Client: The target is a peptidase M20 dimerisation domain-containing protein from Gammaproteobacteria.

Target sequence: MLESNGQSIGVVNAIVGQRRYTVTLNGESNHAGTTPMGYRRDTVYAFSRICHQSVEKAKKMGDPLVLTFGKVEPRPNTVNVVPGKTTFTIDCRHTDATVLRDFTQQLENDMRAICDEMDIGIDIDLWMDEEPVPMNKEPGRHPDRIV

Starting minibinder: GEKFFSKKQFKEMLKYLIEKLKENEKFRERYGGEEGLEERLQRLINNSVNTVKSDEISEEKVKDRMELLAEYLMPDEDMDFSDEIVEIVDEFSQ

In silico complex, binder last:
Amino acid sequence: MLESNGQSIGVVNAIVGQRRYTVTLNGESNHAGTTPMGYRRDTVYAFSRICHQSVEKAKKMGDPLVLTFGKVEPRPNTVNVVPGKTTFTIDCRHTDATVLRDFTQQLENDMRAICDEMDIGIDIDLWMDEEPVPMNKEPGRHPDRIV
Amino acid sequence: GEKFFSKKQFKEMLKYLIEKLKENEKFRERYGGEEGLEERLQRLINNSVNTVKSDEISEEKVKDRMELLAEYLMPDEDMDFSDEIVEIVDEFSQ
């Protein structure tokens, strides 16, 4: 919880913009006990590289940029199989439309570069693209205030 | 193979989903009395449709986006609209 005033973290005087994705990584499912590390197209490993690099960049950008990988679903999700497909979500928010768009465009480029290096297929589906809304002379309540 | 829908069909499916959500008691509890709710819901529908860059959207992505929108609006983990989503999409697949 990032709030410091007890209310809904009414910390911003503007509605944050948000870009949300579903990303699907396609590699190859293999038996974990017999597949040499050099032959793997492990989609959880690819996700881990994407997540680590992107979160580090978000930290360097600093507030008010937030970046969350809130759902990660490896397939077949079985203890003895290298996961050949991983679907995950991205939630990125910022108060400045240009910063948000530029950061997420770089994120898309970085994901494609990592996957290309690893010979892993990637489908990037942007499903929500809301620009920030500056506060104005509205009635003083805005139902879309986002923490 | 996979079935595709126009952006117009996708928009209508989102509208039907929103109507199903409004019928839910927990939705009404969560959003009852929110000023500007209808404008917000319309904006979310339009935003999701506008992110479709091609003329068509696959059935798989329609279902995925409808589930994501429902989860966005009803983030509590005990809410599940998967059956309603399948029913809506099946009607448009005829």
């Amino acid at each position: 919880m990032l709030e410091s005033n007890g209310q809904s973290i009414g910390v911003v005087n503007a509605i944050v913009g948000q870009r949300r994705y579903t990303v699907t990584l396609n590699g190859e499912s293999n038996h974990a006990g017999t597949t040499p590390m050099g032959y793997r197209r492990d989609t959880v490993y690819a996700f881990s590289r994407i997540c680590h690099q992107s979160v580090e960049k978000a930290k360097k950008m600093g507030d008010p940029l937030v970046l969350t990988f809130g759902k990660v679903e490896p397939r077949p999700n079985t203890v003895n199989v290298v996961p050949g497909k991983t679907t995950f979500t991205i939630d990125c928010r910022h108060t400045d439309a240009t910063v948000l768009r530029d950061f997420t465009q770089q994120l898309e480029n970085d994901m494609r570069a990592i996957c290309d290096e690893m010979d892993i297929g990637i489908d990037i589906d942007l499903w929500m693209d809301e620009e920030p809304v500056p506060m104005n002379k509205e009635p003083g309540r805005h139902p879309d205030r986002i923490v | 193979g996979e079935k595709f829908f126009s952006k117009k069909q996708f928009k209508e499916m989102l509208k039907y989903l929103i109507e199903k959500l409004k019928e839910n008691e927990k939705f009404r509890e969560r959003y009852g009395g929110e000023e500007g709710l209808e404008e917000r819901l319309q904006r979310l529908i339009n935003n999701s449709v506008n992110t479709v860059k091609s003329d068509e959207i696959s059935e798989e992505k329609v279902k995925d986006r409808m589930e994501l929108l429902a989860e966005y609006l009803m983030p509590d983990e005990d809410m599940d609209f998967s059956d309603e989503i399948v029913e809506i999409v099946d009607e448009f697949s005829q």

All structures and binding effects here are model predictions, not measurements.

Is the binder mutant G33S/E34Y a predicted improvement?

Consultant: No, it's on par. Both loop positions start without steady contacts. Y34 now packs against target R145, which S33 only grazes, while binder Y31 reaches target I146 and binder R40 pairs with target E130. These additions bring no clear gain, so the starting design remains the template, our best so far.

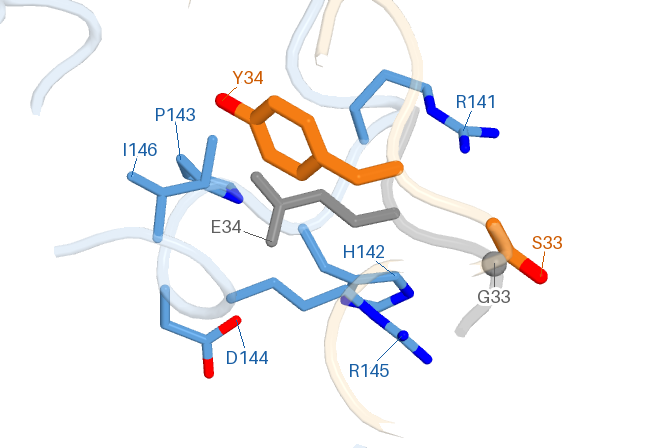
G33S and E34Y near target R145 and I146, with old side chains gray, new ones orange and target residues blue. Here and below, any dashes link polar atoms that lie close in one sampled model; only those that persist from model to model count as bonds in the text.

Client: Is predicted binding diminished with E34Y/S48I?

Consultant: No, it is predicted to be enhanced. In helix 3, serine only brushes target W127, whereas isoleucine packs against it, plausibly because a hydrocarbon side chain suits the indole ring. Y34 makes no steady contact. The pose also shifts and binder R40 gains a salt bridge to target E130, so credit is uncertain. Both substitutions enter the template.

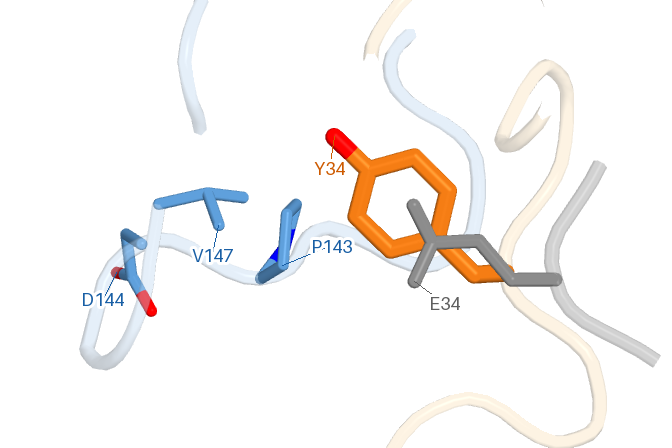
E34Y near target P143, D144 and V147.

Client: Would E38N/R40V be expected to raise or lower binding?

Consultant: Lower it, the prediction suggests. Position 38 stays off the target. V40 trades the E130 salt bridge for packing on target D144, R145 and I146, and binder Y72 and L73 also reach I146. The trade may be unfavorable, but N38 could be responsible.

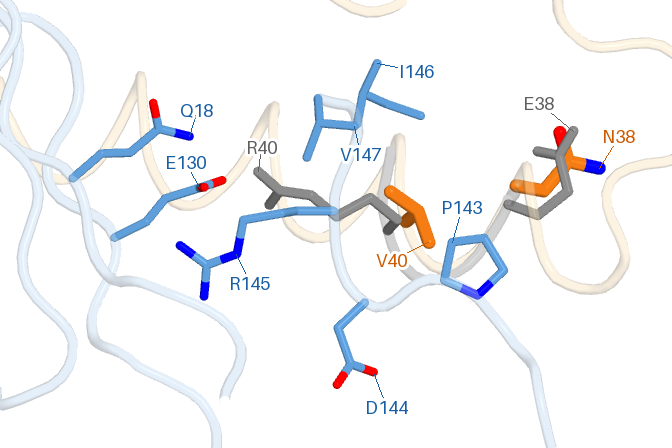
R40V and E38N, with target E130 and D144 to I146.

Client: Does R40V/K61R leave modelled binding unchanged?

Consultant: Yes, essentially, by prediction. V40 makes the same trade, while R61 in helix 4 pairs with target D123 and D125, where the template's lysine reaches only D125. A gain might be offsetting a loss. The template stays.

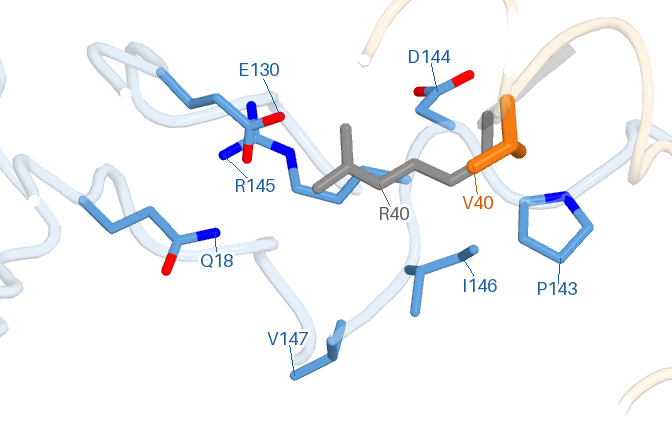
R40V, with target E130 and D144 to I146.

Client: Does G32E/T51F improve on the template?

Consultant: No, it's a large predicted step backward, with no reliable pose. Binder T51 normally nestles against target W127 and M128, where phenylalanine may be too bulky. G32 makes no steady contact, but replacing it could strain the end of helix 2.

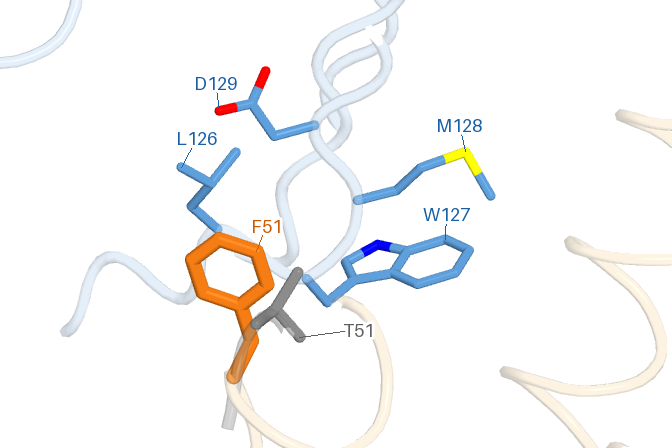
T51F beside target L126 to D129.

Client: Is computed binding diminished with E25P/G33N?

Consultant: No, it is predicted to be about the same. Neither position holds the target before or after. The pose shifts and binder Y34 meets target I146, but the template stays.

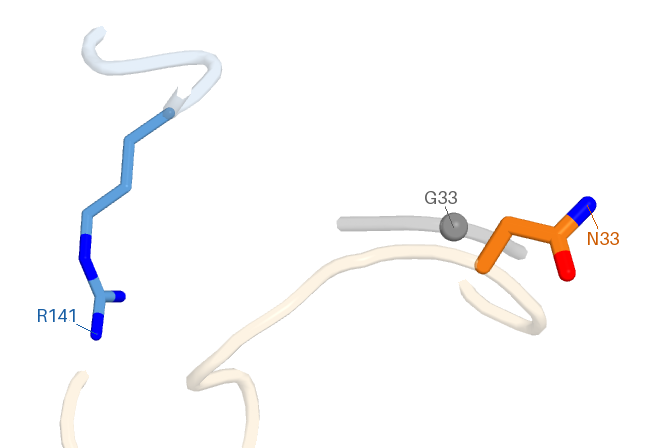
G33N near target R141.

Client: Which way would Y34I/N47Q be expected to move binding?

Consultant: Sharply down, by prediction. Position 34 has no steady contact either way. Binder N47 hydrogen-bonds to the backbone of target D129; glutamine still packs on D129 and E130 but loses that bond as the pose shifts. Its extra methylene may misplace the amide.

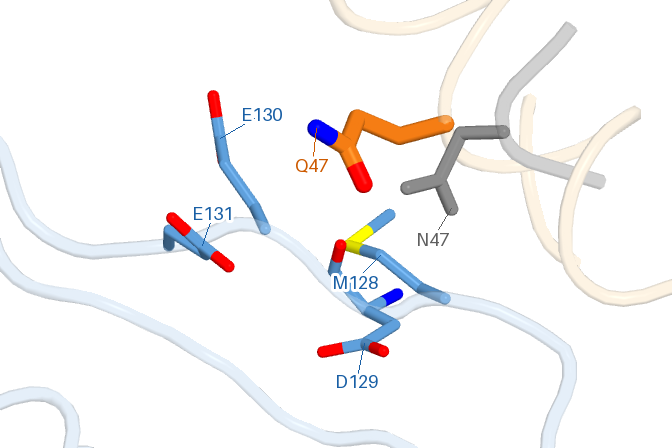
N47Q beside target M128 to E131.

Client: Is E35L/L73D expected to leave binding unchanged?

Consultant: No, predicted binding falls steeply, though neither position contacts the target steadily. The pose shifts, and despite some new contacts, binder N47 and R65 lose their hydrogen bonds to the target backbone, and binder Y72 leaves target M128. A charge replacing leucine might unsettle helix 4.

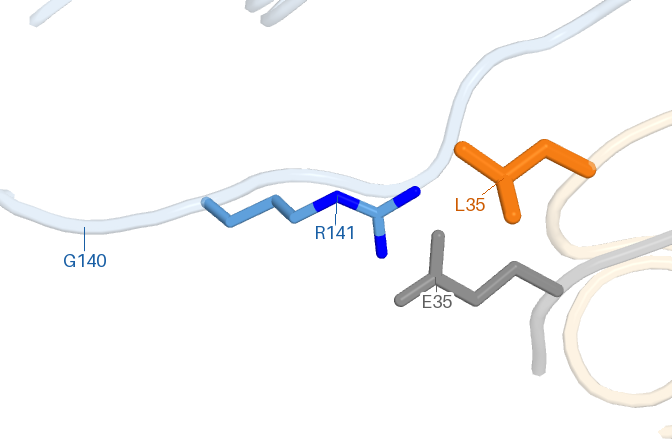
E35L near target G140 and R141.

Client: Is R43F/L44F an improvement?

Consultant: No, it's a predicted step backward. R43 has no steady contact in the template, and F43 merely skims target E130. F44 packs on target M128 as leucine does. The added bulk may explain why the pose shifts and binder N47 loses its backbone bond.

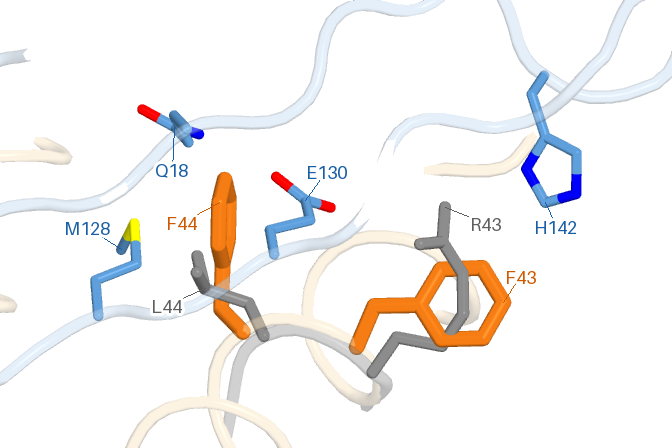
R43F and L44F, with target M128 and E130.

Client: Is modelled binding diminished with Y34P/Y72I?

Consultant: Yes, greatly, in the prediction. Binder Y72 hydrogen-bonds to target Q18 and packs on R20, M128 and V147. Isoleucine, shorter and without a hydroxyl, reaches only R20 and W127. The pose shifts, and binder N47 and R65 lose their backbone bonds. P34 makes no steady contact but could distort its loop.

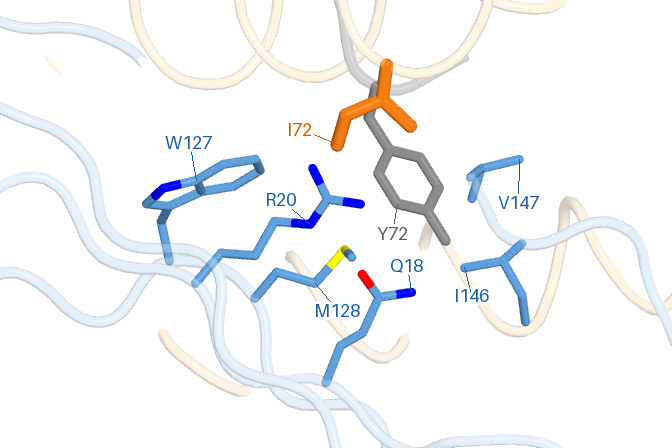
Y72I, with target Q18, R20, W127 and M128.

Client: Is Y31F/L68V predicted to raise or lower binding?

Consultant: It is expected to lower it greatly. Position 31 has no steady contact either way. Binder L68 rests on target W127; valine touches R20 and M128 too, but in a different pose. Leucine's reach may help seat helix 4.

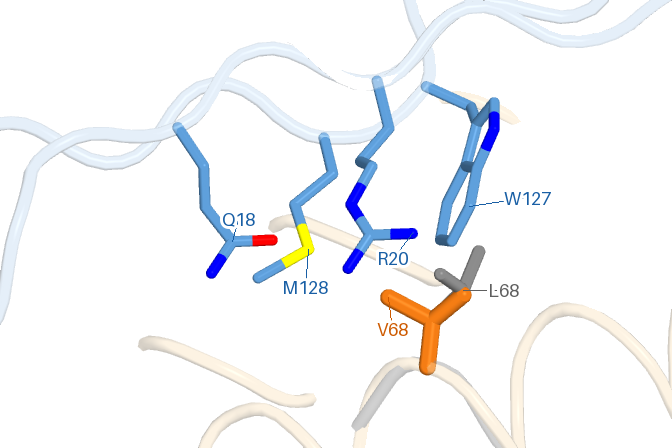
L68V near target R20, W127 and M128, with the old binder laid onto the new pose.

Client: Does R30K/I48L leave computed binding unchanged?

Consultant: Yes, the prediction is about level. Position 30 stays clear of the target, and L48 packs on target W127 like isoleucine, despite a shifted pose. Either hydrophobic shape seems acceptable. The template keeps I48.

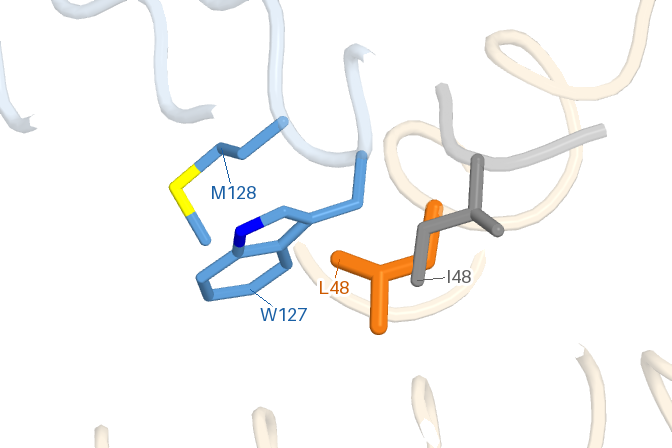
I48L beside target W127 and M128.

Client: Is G33D/T51Y an improvement?

Consultant: No, it's predicted to be far worse, with no dependable pose. G33 has no steady contact and has tolerated other replacements. Suspicion falls on a second aromatic ring at 51, where threonine fits against target W127 and M128.

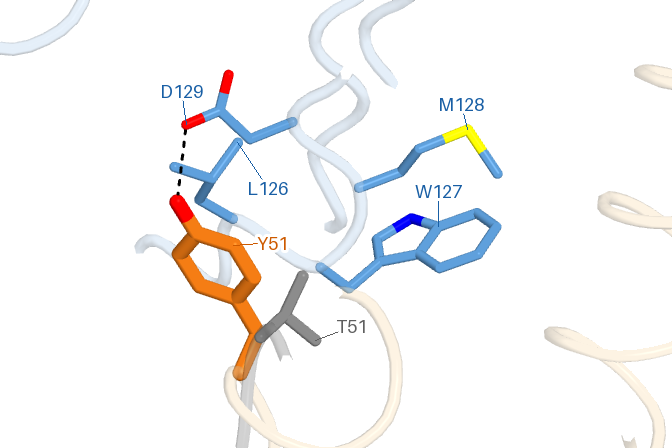
T51Y beside target L126 to D129.

Client: Is binding expected to diminish with G33E/L68I?

Consultant: Yes, severely, by prediction, and the binder's placement becomes uncertain. Isoleucine, like valine, branches near the backbone and may not reproduce leucine's fit on target W127. An acid at the non-contacting position 33 could also contribute.

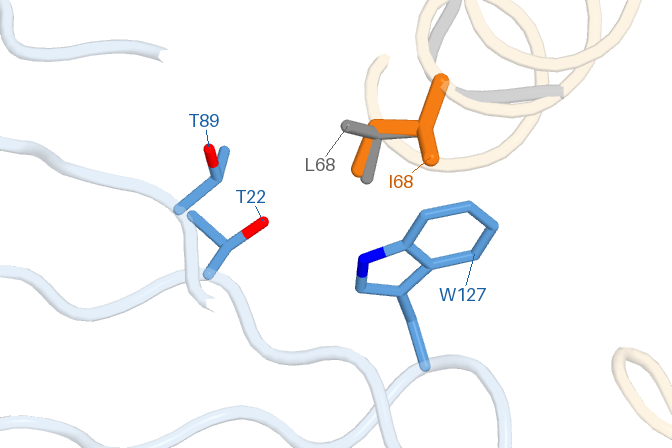
L68I near target T22, T89 and W127, with the mutant laid onto the template's pose.

Client: Would R40M/L69K be expected to raise or lower binding?

Consultant: Lower it sharply, as modelled; no convincing pose emerges. Methionine cannot form the salt bridge to target E130, though the valine mutants lose that with less harm. L69 only grazes target W127, so lysine there may instead disrupt the binder's own packing.

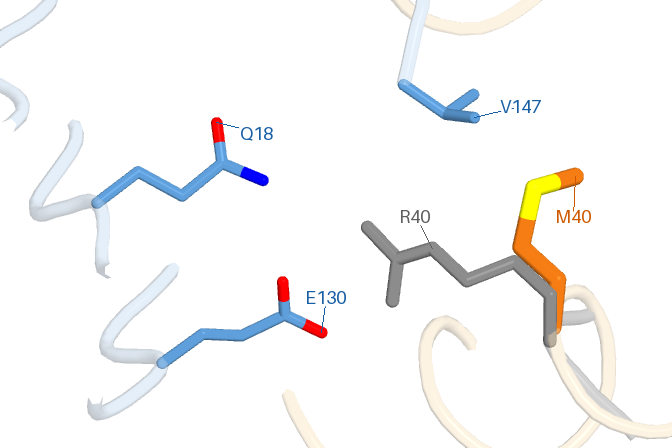
R40M near target Q18, E130 and V147, with the mutant laid onto the template's pose.

Client: Is R43K/D64T expected to leave binding unchanged?

Consultant: No, predicted binding goes up, and both substitutions join the template. Neither old residue has a steady contact, nor does K43, and T64 only brushes target T22. The contacts explain little, though removing an acid near target D125 might ease repulsion.

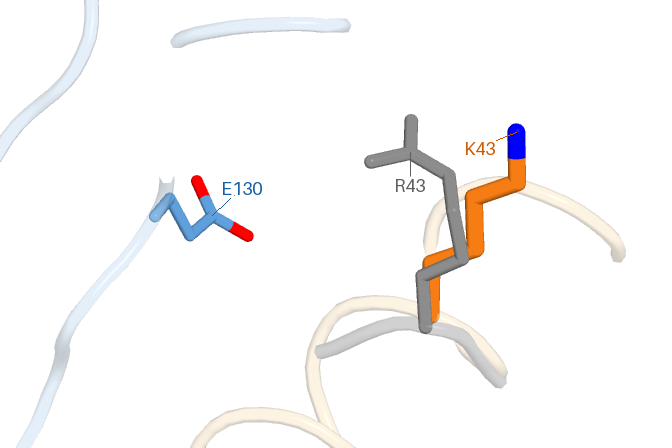
R43K near target E130.

Client: Is F10Y/K61R an improvement?

Consultant: Yes, a predicted improvement, and both are carried forward. Position 10 in helix 1 stays off the target. The lysine in this template pairs only with target D123, whereas arginine's broad guanidinium bridges D123 and D125. Binder Y34 also gains a hydrogen bond to the backbone of target D144. The double bridge is a plausible cause, though K61R is never tested alone.

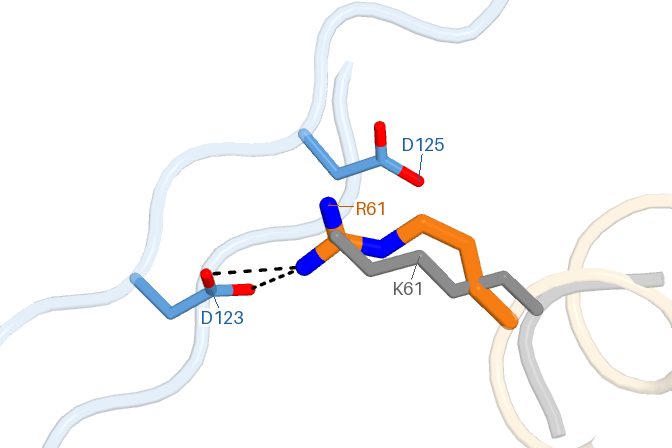
K61R with target D123 and D125.

Client: Is computed binding diminished with R40Y/Y72F?

Consultant: Yes, diminished in the prediction. Y40 only skims target E130, forfeiting the salt bridge. F72 packs on target Q18, R20 and M128, but lacks the hydroxyl to bond with Q18 and loses I146 and V147. The pose shifts, and binder Y34 loses its backbone bond. Either substitution could be responsible.

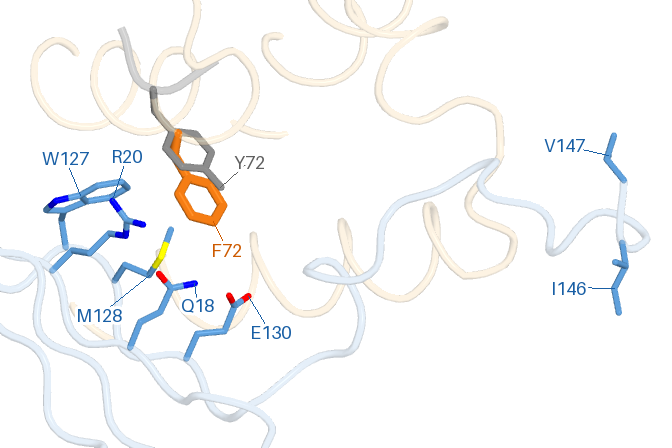
Y72F, with target Q18, R20, M128, I146 and V147.

Client: Which design is best overall?

Consultant: The template carrying F10Y, E34Y, R43K, S48I, K61R and D64T, predicted to bind far better than the start, with a confidently modelled interface.

Final sequence: GEKFFSKKQYKEMLKYLIEKLKENEKFRERYGGYEGLEERLQKLINNIVNTVKSDEISEERVKTRMELLAEYLMPDEDMDFSDEIVEIVDEFSQ

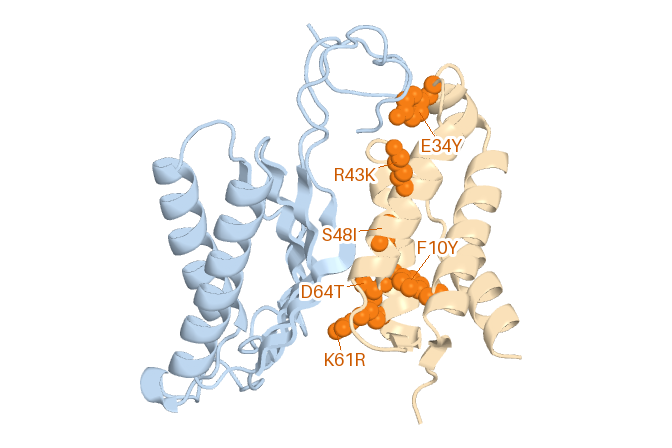
The final complex, with the target pale blue, the binder pale orange and side chains differing from the start as orange spheres.

Client: What does this target want from a binder?

Consultant: The predictions favor aliphatic packing on target W127 and M128, from leucine at binder 44 and 68, isoleucine or leucine at 48, and a compact threonine at 51. Around that patch, they favor binder arginines facing target acids: R40 at E130, R61 at D123 and D125, and R65 at D125. Binder E71 pairs with target K71, and binder T51 and R65 hydrogen-bond to the backbone of target L126. They also favor asparagine at 47, beside target E130, and tyrosine at 72, bonding to target Q18. Binder Y31 and Y34 cover the target's 143–146 loop.

Because substitutions come in pairs, the warnings are inferences: avoid aromatics at 51, valine or isoleucine at 68, a longer amide at 47, charges at 69 or 73, and replacing the tyrosine at 72.